# Changing the interface of a minibinder against DsbA

DsbA, or disulfide bond formation protein A, introduces disulfide bonds into proteins as they fold in the bacterial periplasm. The target here comes from Pseudomonadota, and its sequence may represent a single domain.

Target sequence: MALGRTDAPVTIIKYASLTCPYCRKFHLETFPQLKREYIDTGKVRFIIREFPIGFQSGAATIALRCAPPEKYFELYAKFLEQQAKWVSQEVRHDPIFRIASQVGMTRAQFDACYQNQGMIEALKQIKDRGRTLGVIGTPNFFINNRLVKSVIGMKEIREMVDPLLTESARSTSAAN

The starting binder is a helical minibinder of 72 residues: MTPEQRRLLERYQRLYRSNPEFKRRYEAYVRIYALLYGMSAEELLNDFPKAIELFFARRDLIAEFFREFAGR

Backbone model:
Amino acid sequence: MALGRTDAPVTIIKYASLTCPYCRKFHLETFPQLKREYIDTGKVRFIIREFPIGFQSGAATIALRCAPPEKYFELYAKFLEQQAKWVSQEVRHDPIFRIASQVGMTRAQFDACYQNQGMIEALKQIKDRGRTLGVIGTPNFFINNRLVKSVIGMKEIREMVDPLLTESARSTSAAN
Amino acid sequence: MTPEQRRLLERYQRLYRSNPEFKRRYEAYVRIYALLYGMSAEELLNDFPKAIELFFARRDLIAEFFREFAGR
């Protein structure tokens, strides 16, 4: 799932697990400024790729992808913001449902998510692709083709992204 | 397979055939497992003994499921 213009000169991909505290840290402390300064301005296309680690993360990820597409980022944010209410070592569906219901998911819709084999296979392929590309944990980021295996802040984002923006502008001018 | 695992395999096969709630919950756990470990959910759903052995290896992580159906 993506934010920002499809033709943005720089792409940032976040491989994320909904139970990961560093995924939450990035969401709370870095993402709002990244969105304002880079995504909403057309400089960066931002993509979430699901990379669940652990059973409760897997269960929540199924619920997240099952939500209507227009609710995806809202529900993603609610899972990360409210981790203390639903994160556990074992699978506990009721706490996950209580978060999912905040974006209008009914119990019947929620229960049906876990029978949607086609959607769950697509999630498996996203995770398998991440593994093939060298993702070993969360958050891991791709900034264009560069893999970054740690949580990053605005300082690291500016240092890695701004040169690529300059490069893109120069290349576009030369191509004329 | 241990004698405990064999007893649970037989009990859970009976429940899978006879209890729609068990079937639904079991299939959900199989699909979550397949997602996490890059396995085929279809293959695991068609190989009940293999799926149960994998669940015994992760009993601490799926304990809520087993507790709900204990003694049935």
């Amino acid at each position: 799932m993506a934010l920002g213009r499809t033709d943005a000169p720089v792409t940032i991909i976040k491989y994320a697990s909904l139970t990961c505290p560093y995924c939450r840290k990035f969401h709370l402390e870095t993402f709002p400024q990244l969105k304002r300064e880079y995504i909403d301005t057309g400089k960066v296309r931002f993509i979430i790729r699901e990379f669940p680690i652990g059973f409760q993360s897997g269960a929540a990820t199924i619920a997240l992808r099952c939500a209507p597409p227009e609710k995806y980022f809202e529900l993603y944010a609610k899972f990360l913001e409210q981790q203390a209410k639903w994160v556990s070592q074992e699978v506990r569906h009721d706490p996950i449902f209580r978060i999912a219901s905040q974006v209008g998911m009914t119990r019947a819709q929620f229960d049906a998510c876990y029978q949607n084999q086609g959607m769950i296979e697509a999630l498996k392929q996203i995770k398998d692709r991440g593994r093939t590309l060298g993702v070993i944990g969360t958050p891991n980021f791709f900034i264009n083709n560069r893999l970054v295996k740690s949580v990053i802040g605005m300082k690291e984002i500016r240092e890695m992204v701004d040169p690529l923006l300059t490069e893109s502008a120069r290349s576009t001018s030369a191509a004329n | 397979m241990t004698p405990e695992q064999r007893r649970l395999l037989e009990r859970y096969q009976r429940l899978y055939r006879s209890n729609p709630e068990f079937k639904r919950r079991y299939e959900a756990y199989v699909r979550i497992y397949a997602l996490l470990y890059g396995m085929s959910a279809e293959e695991l759903l068609n190989d009940f003994p293999k799926a149960i052995e994998l669940f015994f290896a992760r009993r601490d992580l799926i304990a809520e499921f087993f507790r709900e159906f204990a003694g049935r």

The site on the target combines nonpolar residues, including Phe55, Val91, Tyr114 and Ile120, with polar and charged ones such as Glu90, Gln115, Gln117 and Lys127. The starting binder meets it mainly through helix 2, while a loop and helix 5 reach target residues 89 to 91. All structures and outcomes described here come from computation, and none has been checked in the laboratory. Each variant is made from, and compared with, the parent sequence, meaning the best design up to that point.

## Y29L/Y33V/E64I

The variant Y29L/Y33V/E64I ranks far lower than the starting design and is set aside. In the parent sequence, binder Tyr29 rests against target Val91 and binder Tyr33 against target Phe55, while binder Glu64 only grazes the target. The variant cannot be placed reliably, so its contacts are unknown. Removing two aromatic rings may leave too little packing surface, but no single change can be blamed.

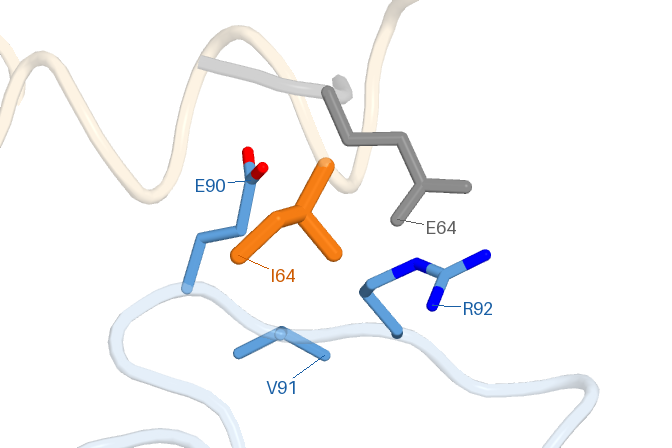
E64I near target Glu90, Val91 and Arg92, with the variant laid onto the earlier pose, the old side chain gray, the new one orange and target residues blue. Throughout, dashed lines are the polar contacts of just the one model drawn; the text counts only contacts that most of the models share.

## R24Q/Y33F

With R24Q/Y33F, predicted affinity rises sharply, and the variant becomes the parent sequence. Binder Gln24 gives up the arginine's salt bridge to target Asp111 but keeps a backbone hydrogen bond to target Gln115. Binder Phe33 lies against target Phe55 as the tyrosine did, and shedding the hydroxyl may suit that nonpolar neighbor. Binder Tyr29 also gains target His93, and binder Arg31 a hydrogen bond to target Gln117, although some other helix 2 contacts lapse. The credit cannot be divided between the changes.

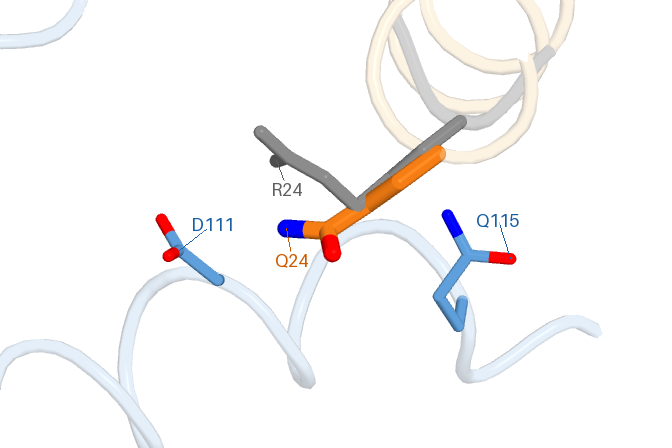
R24Q with target Asp111 and Gln115.

## A34K/L36W

The pair A34K/L36W is predicted to be very harmful and is dropped. Binder Leu36 fits against target Ile53, Gly54 and Phe55, and binder Ala34 just brushes target Lys124. The variant has no dependable placement. Tryptophan may be too bulky for this spot, and the new lysine may be repelled by target Lys124.

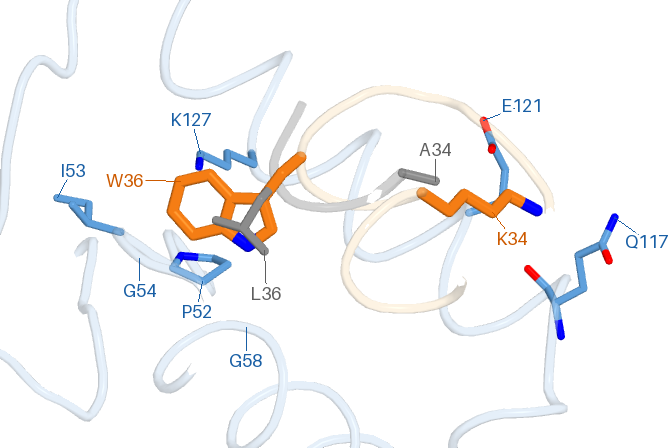
L36W and A34K laid onto the earlier pose, with target residues including Ile53, Gly54, Glu121 and Lys127.

## Q24R/E27D

Predicted affinity falls steeply with Q24R/E27D, so the parent sequence stays. Binder Arg24 does not recover its salt bridge and loses the backbone hydrogen bond to target Gln115, while binder Asp27 loses the glutamate's faint contacts. Binder Arg31 also stops hydrogen bonding to target Gln115. A looser hold on that glutamine may outweigh the contacts gained elsewhere.

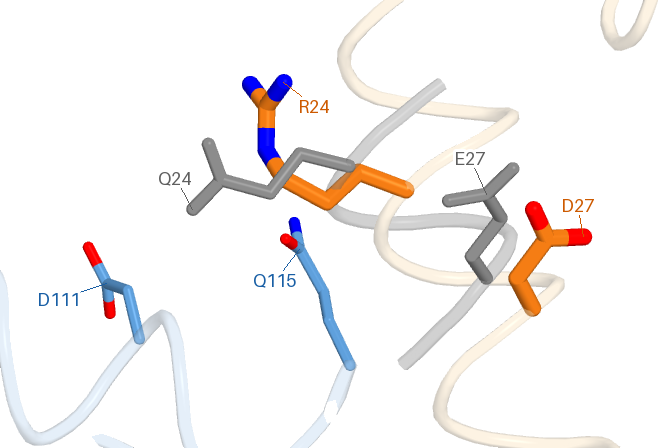
Q24R and E27D with target Asp111 and Gln115.

## Y37L/E42Y/L61P

The combination Y37L/E42Y/L61P ranks much lower and is not kept. In the parent sequence, binder Tyr37 and Leu61 both touch target Phe55, the backbone of Leu61 hydrogen bonds to that of target Val91, and binder Glu42 is peripheral. The variant yields no trustworthy pose. Proline restricts the backbone and lacks an amide hydrogen, so it could disrupt the pairing, though the other changes may contribute.

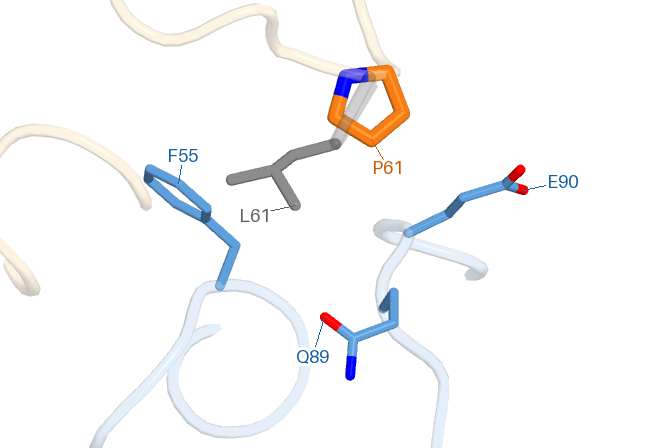
L61P with target Phe55, Gln89 and Glu90.

## Y37F/L61Q

Together, Y37F/L61Q are predicted to be strongly harmful, and neither is carried forward. Binder Phe37 still meets target Phe55, but binder Gln61 loses the leucine's packing against target Phe55 and Gln89 and its backbone bond to target Val91. This suggests that a nonpolar side chain at position 61 helps seat the binder's loop.

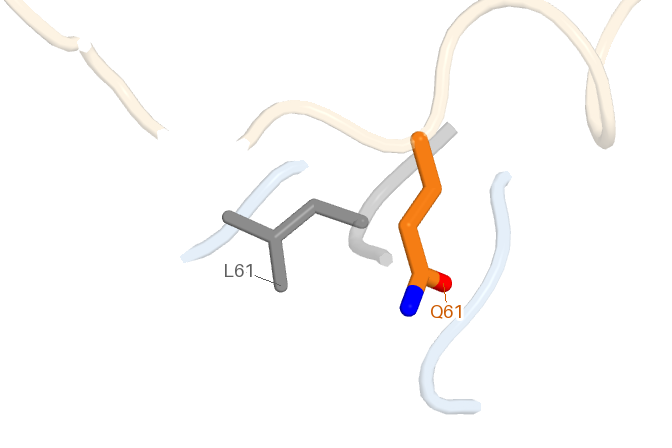
L61Q, with the old binder laid onto the new pose and no target residue close enough to be drawn.

## E27D/L36E/L61I

The variant E27D/L36E/L61I ranks higher and becomes the parent sequence. Like the leucine before it, binder Glu36 lies against target Gly54 and Phe55, but it adds a hydrogen bond to the Gly54 backbone and a salt bridge to target Lys127. Glutamate plausibly suits this spot because its methylene groups can pack while its carboxylate reaches polar partners.

Binder Ile61 preserves the contact with target Phe55 and the backbone bond to target Val91, and binder Asp27 remains marginal. Binder Ile32 now reaches target Val91, and binder Glu64 gains a backbone hydrogen bond to target Glu90. The improvement belongs to the changes as a set.

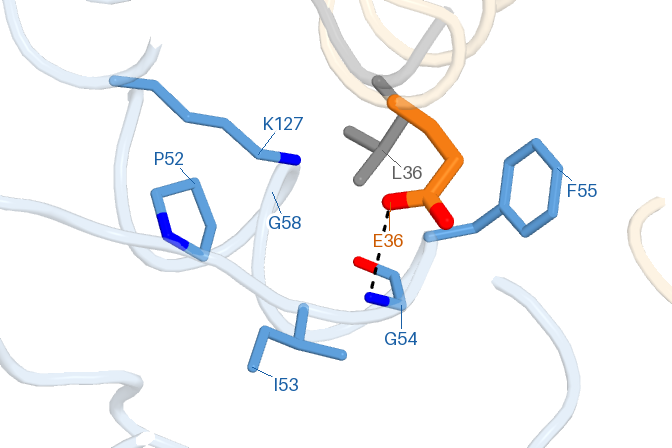
L36E with target residues including Gly54, Phe55 and Lys127.

## S40D/E42Q/D60G

The changes S40D/E42Q/D60G are predicted to be harmless but bring no clear gain, so the parent sequence is retained. All three original binder residues only skim the target. Binder Gln42 adds a hydrogen bond to target Gln117, while binder Asp40 and Gly60 make little or no contact. A hydrogen bond at the rim may add little because water competes for the same groups.

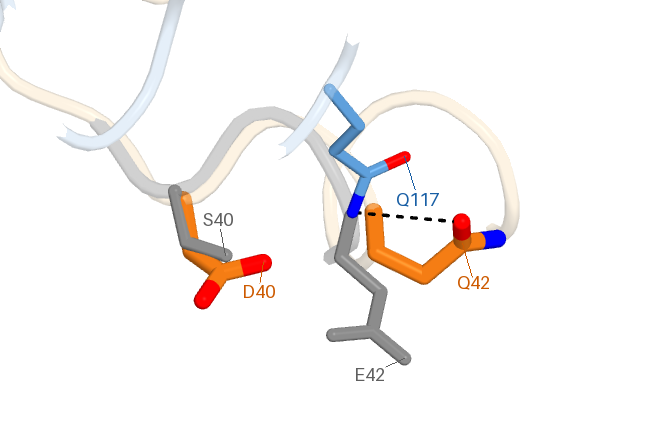
E42Q and S40D with target Gln117.

## Y29R/D60R

For Y29R/D60R, predicted affinity falls a long way, and the variant is discarded. Binder Arg29 keeps the tyrosine's contact with target Val91 but loses target His93. Binder Arg60 forms a new hydrogen bond to target Gln89, yet the backbone bonds from binder Ile61 to target Val91 and from binder Glu64 to target Glu90 disappear. The new contact may come at the cost of aligning the two loops.

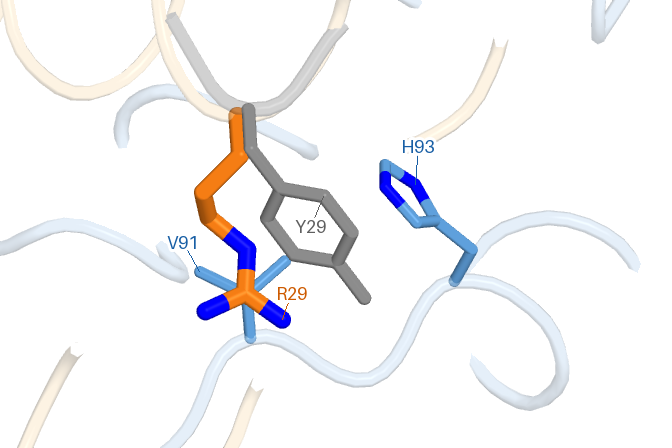
Y29R with target Val91 and His93.

## Q24R/R31S

The variant Q24R/R31S ranks about level with the parent sequence and does not replace it. Binder Ser31 keeps the hydrogen bond to the backbone of target Tyr114 and the contact with target Ile120, but loses the arginine's bonds to target Gln115 and Gln117. Binder Arg24 forms a salt bridge with target Asp111, though close to the like-charged target Arg107. Binder Glu64 and Arg67 let go of target Glu90. Gains and losses may roughly cancel.

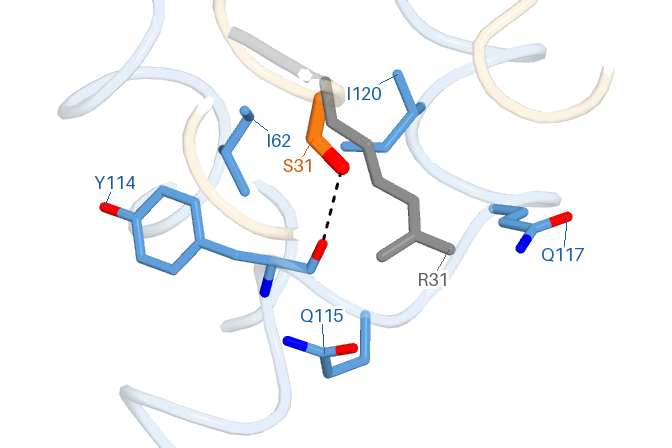
R31S with target Ile62, Tyr114, Gln115, Gln117 and Ile120.

## Y29N/Y37M

Predicted affinity holds about steady with Y29N/Y37M, and the parent sequence stays. Binder Asn29 only grazes target His93, and binder Met37 only grazes target Phe55, where both tyrosines had packed. Neither ring appears essential here, perhaps because the interface's hydrogen bonds and salt bridges survive.

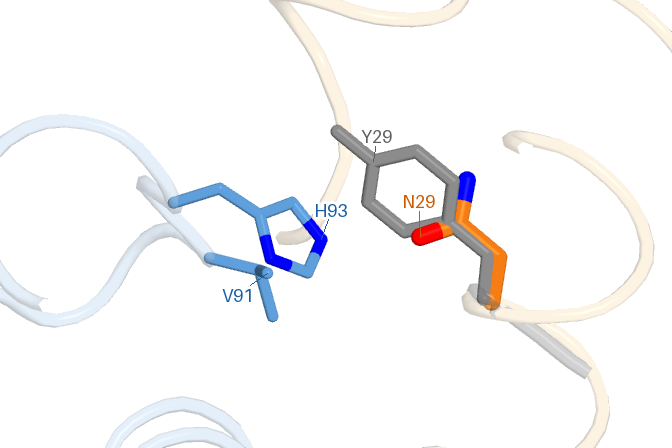
Y29N with target Val91 and His93.

## R31N/R58M/D60N

The set R31N/R58M/D60N is predicted to be very harmful and is dropped. Binder Asn31 retains the arginine's contacts with target Tyr114, Gln117 and Ile120 but loses target Gln115. Binder positions 58 and 60 make little contact before or after, and binder Glu64 and Arg67 release target Glu90. Since Q24R/R31S tolerates similar losses, the contacts do not fully explain this result.

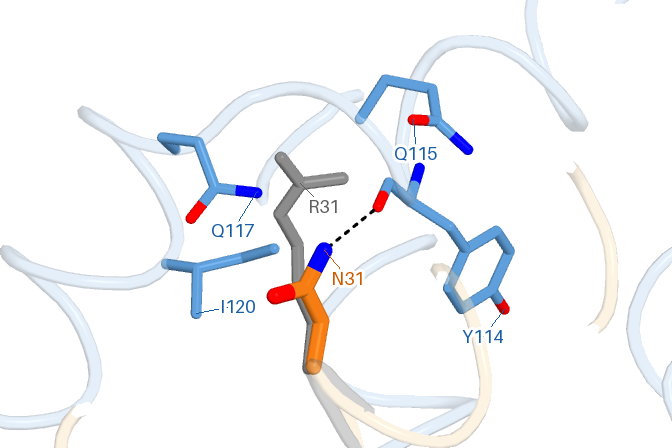
R31N with target Tyr114, Gln115, Gln117 and Ile120.

## R31S/E42S/R58Y

With R31S/E42S/R58Y, the design ranks far lower and is not kept. Binder Ser31 again loses target Gln115 and Gln117, while binder Ser42 and Tyr58 offer little direct contact. This time the binder shifts on the target, and its Gln24 also loses the backbone bond to target Gln115. Whether serine is tolerated at position 31 may depend on the accompanying changes.

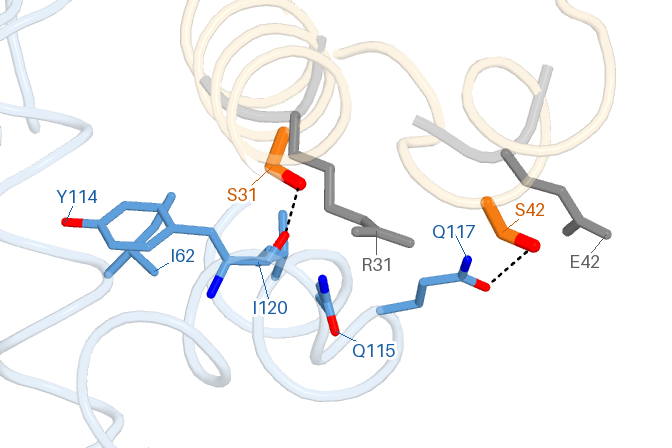
R31S and E42S with target Ile62, Tyr114, Gln115, Gln117 and Ile120.

## Y37K/F48V

Predicted affinity falls sharply with Y37K/F48V, leaving the parent sequence in place. Binder Lys37 still touches target Phe55, but the backbone bonds to target Gln115 and Val91 are lost, as is the contact with target His93. Binder position 48 has no stable target contact in either design, so the smaller valine may act by loosening the binder's own fold.

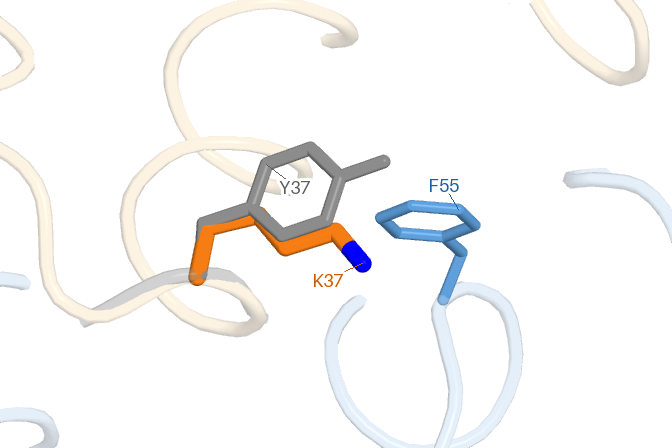
Y37K with target Phe55.

## Y37M/L45K

The variant Y37M/L45K ranks much lower and is set aside. Binder Met37 loses the tyrosine's contact with target Phe55, and binder Lys45 loses the leucine's slight contact with target Gln117. Because Y37M is tolerated alongside Y29N, suspicion falls on L45K, which may put a charge into the binder's internal packing, although no variant tests it alone.

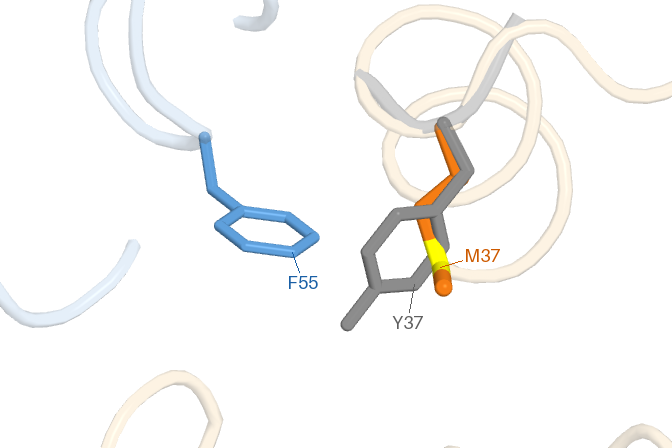
Y37M with target Phe55.

## R24Q/E27D/Y33F/L36E/L61I

The best design overall combines R24Q/Y33F with E27D/L36E/L61I. It ranks far higher than the starting design, and its interface is predicted with confidence.

Final sequence: MTPEQRRLLERYQRLYRSNPEFKQRYDAYVRIFALEYGMSAEELLNDFPKAIELFFARRDIIAEFFREFAGR

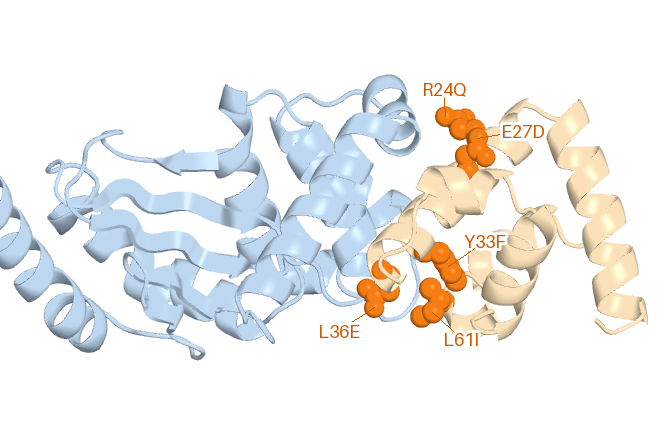
The whole final complex, with the target pale blue, the binder pale orange and the side chains that differ from the start as orange spheres.

## What this target wants from a binder

The predictions favor a nonpolar center, with binder Ile32, Phe33 and Ile61 around target Phe55, binder Ala28 against target Tyr114, and binder Leu35 against target Ile62 and Leu123. Binder positions 28, 32 and 35 are never varied, so their roles rest on contacts alone. At binder position 61, leucine or isoleucine supports the backbone bond to target Val91, and every variant seen to lose that bond ranks far lower.

Around this center, the favored design matches polar partners: binder Glu36 with target Gly54 and Lys127, binder Gln24 and Arg31 with target Gln115, and binder Arg67 with target Glu90. Binder positions 29 and 37 accept some smaller side chains, and the rim tolerates S40D/E42Q/D60G.

Although the changes all come in groups, the predictions argue against tryptophan at binder position 36, proline or glutamine at 61, and changes that give up both hydrogen bonds to target Gln115. They also favor keeping nonpolar residues such as binder Leu45 and Phe48, which may support the interface from behind.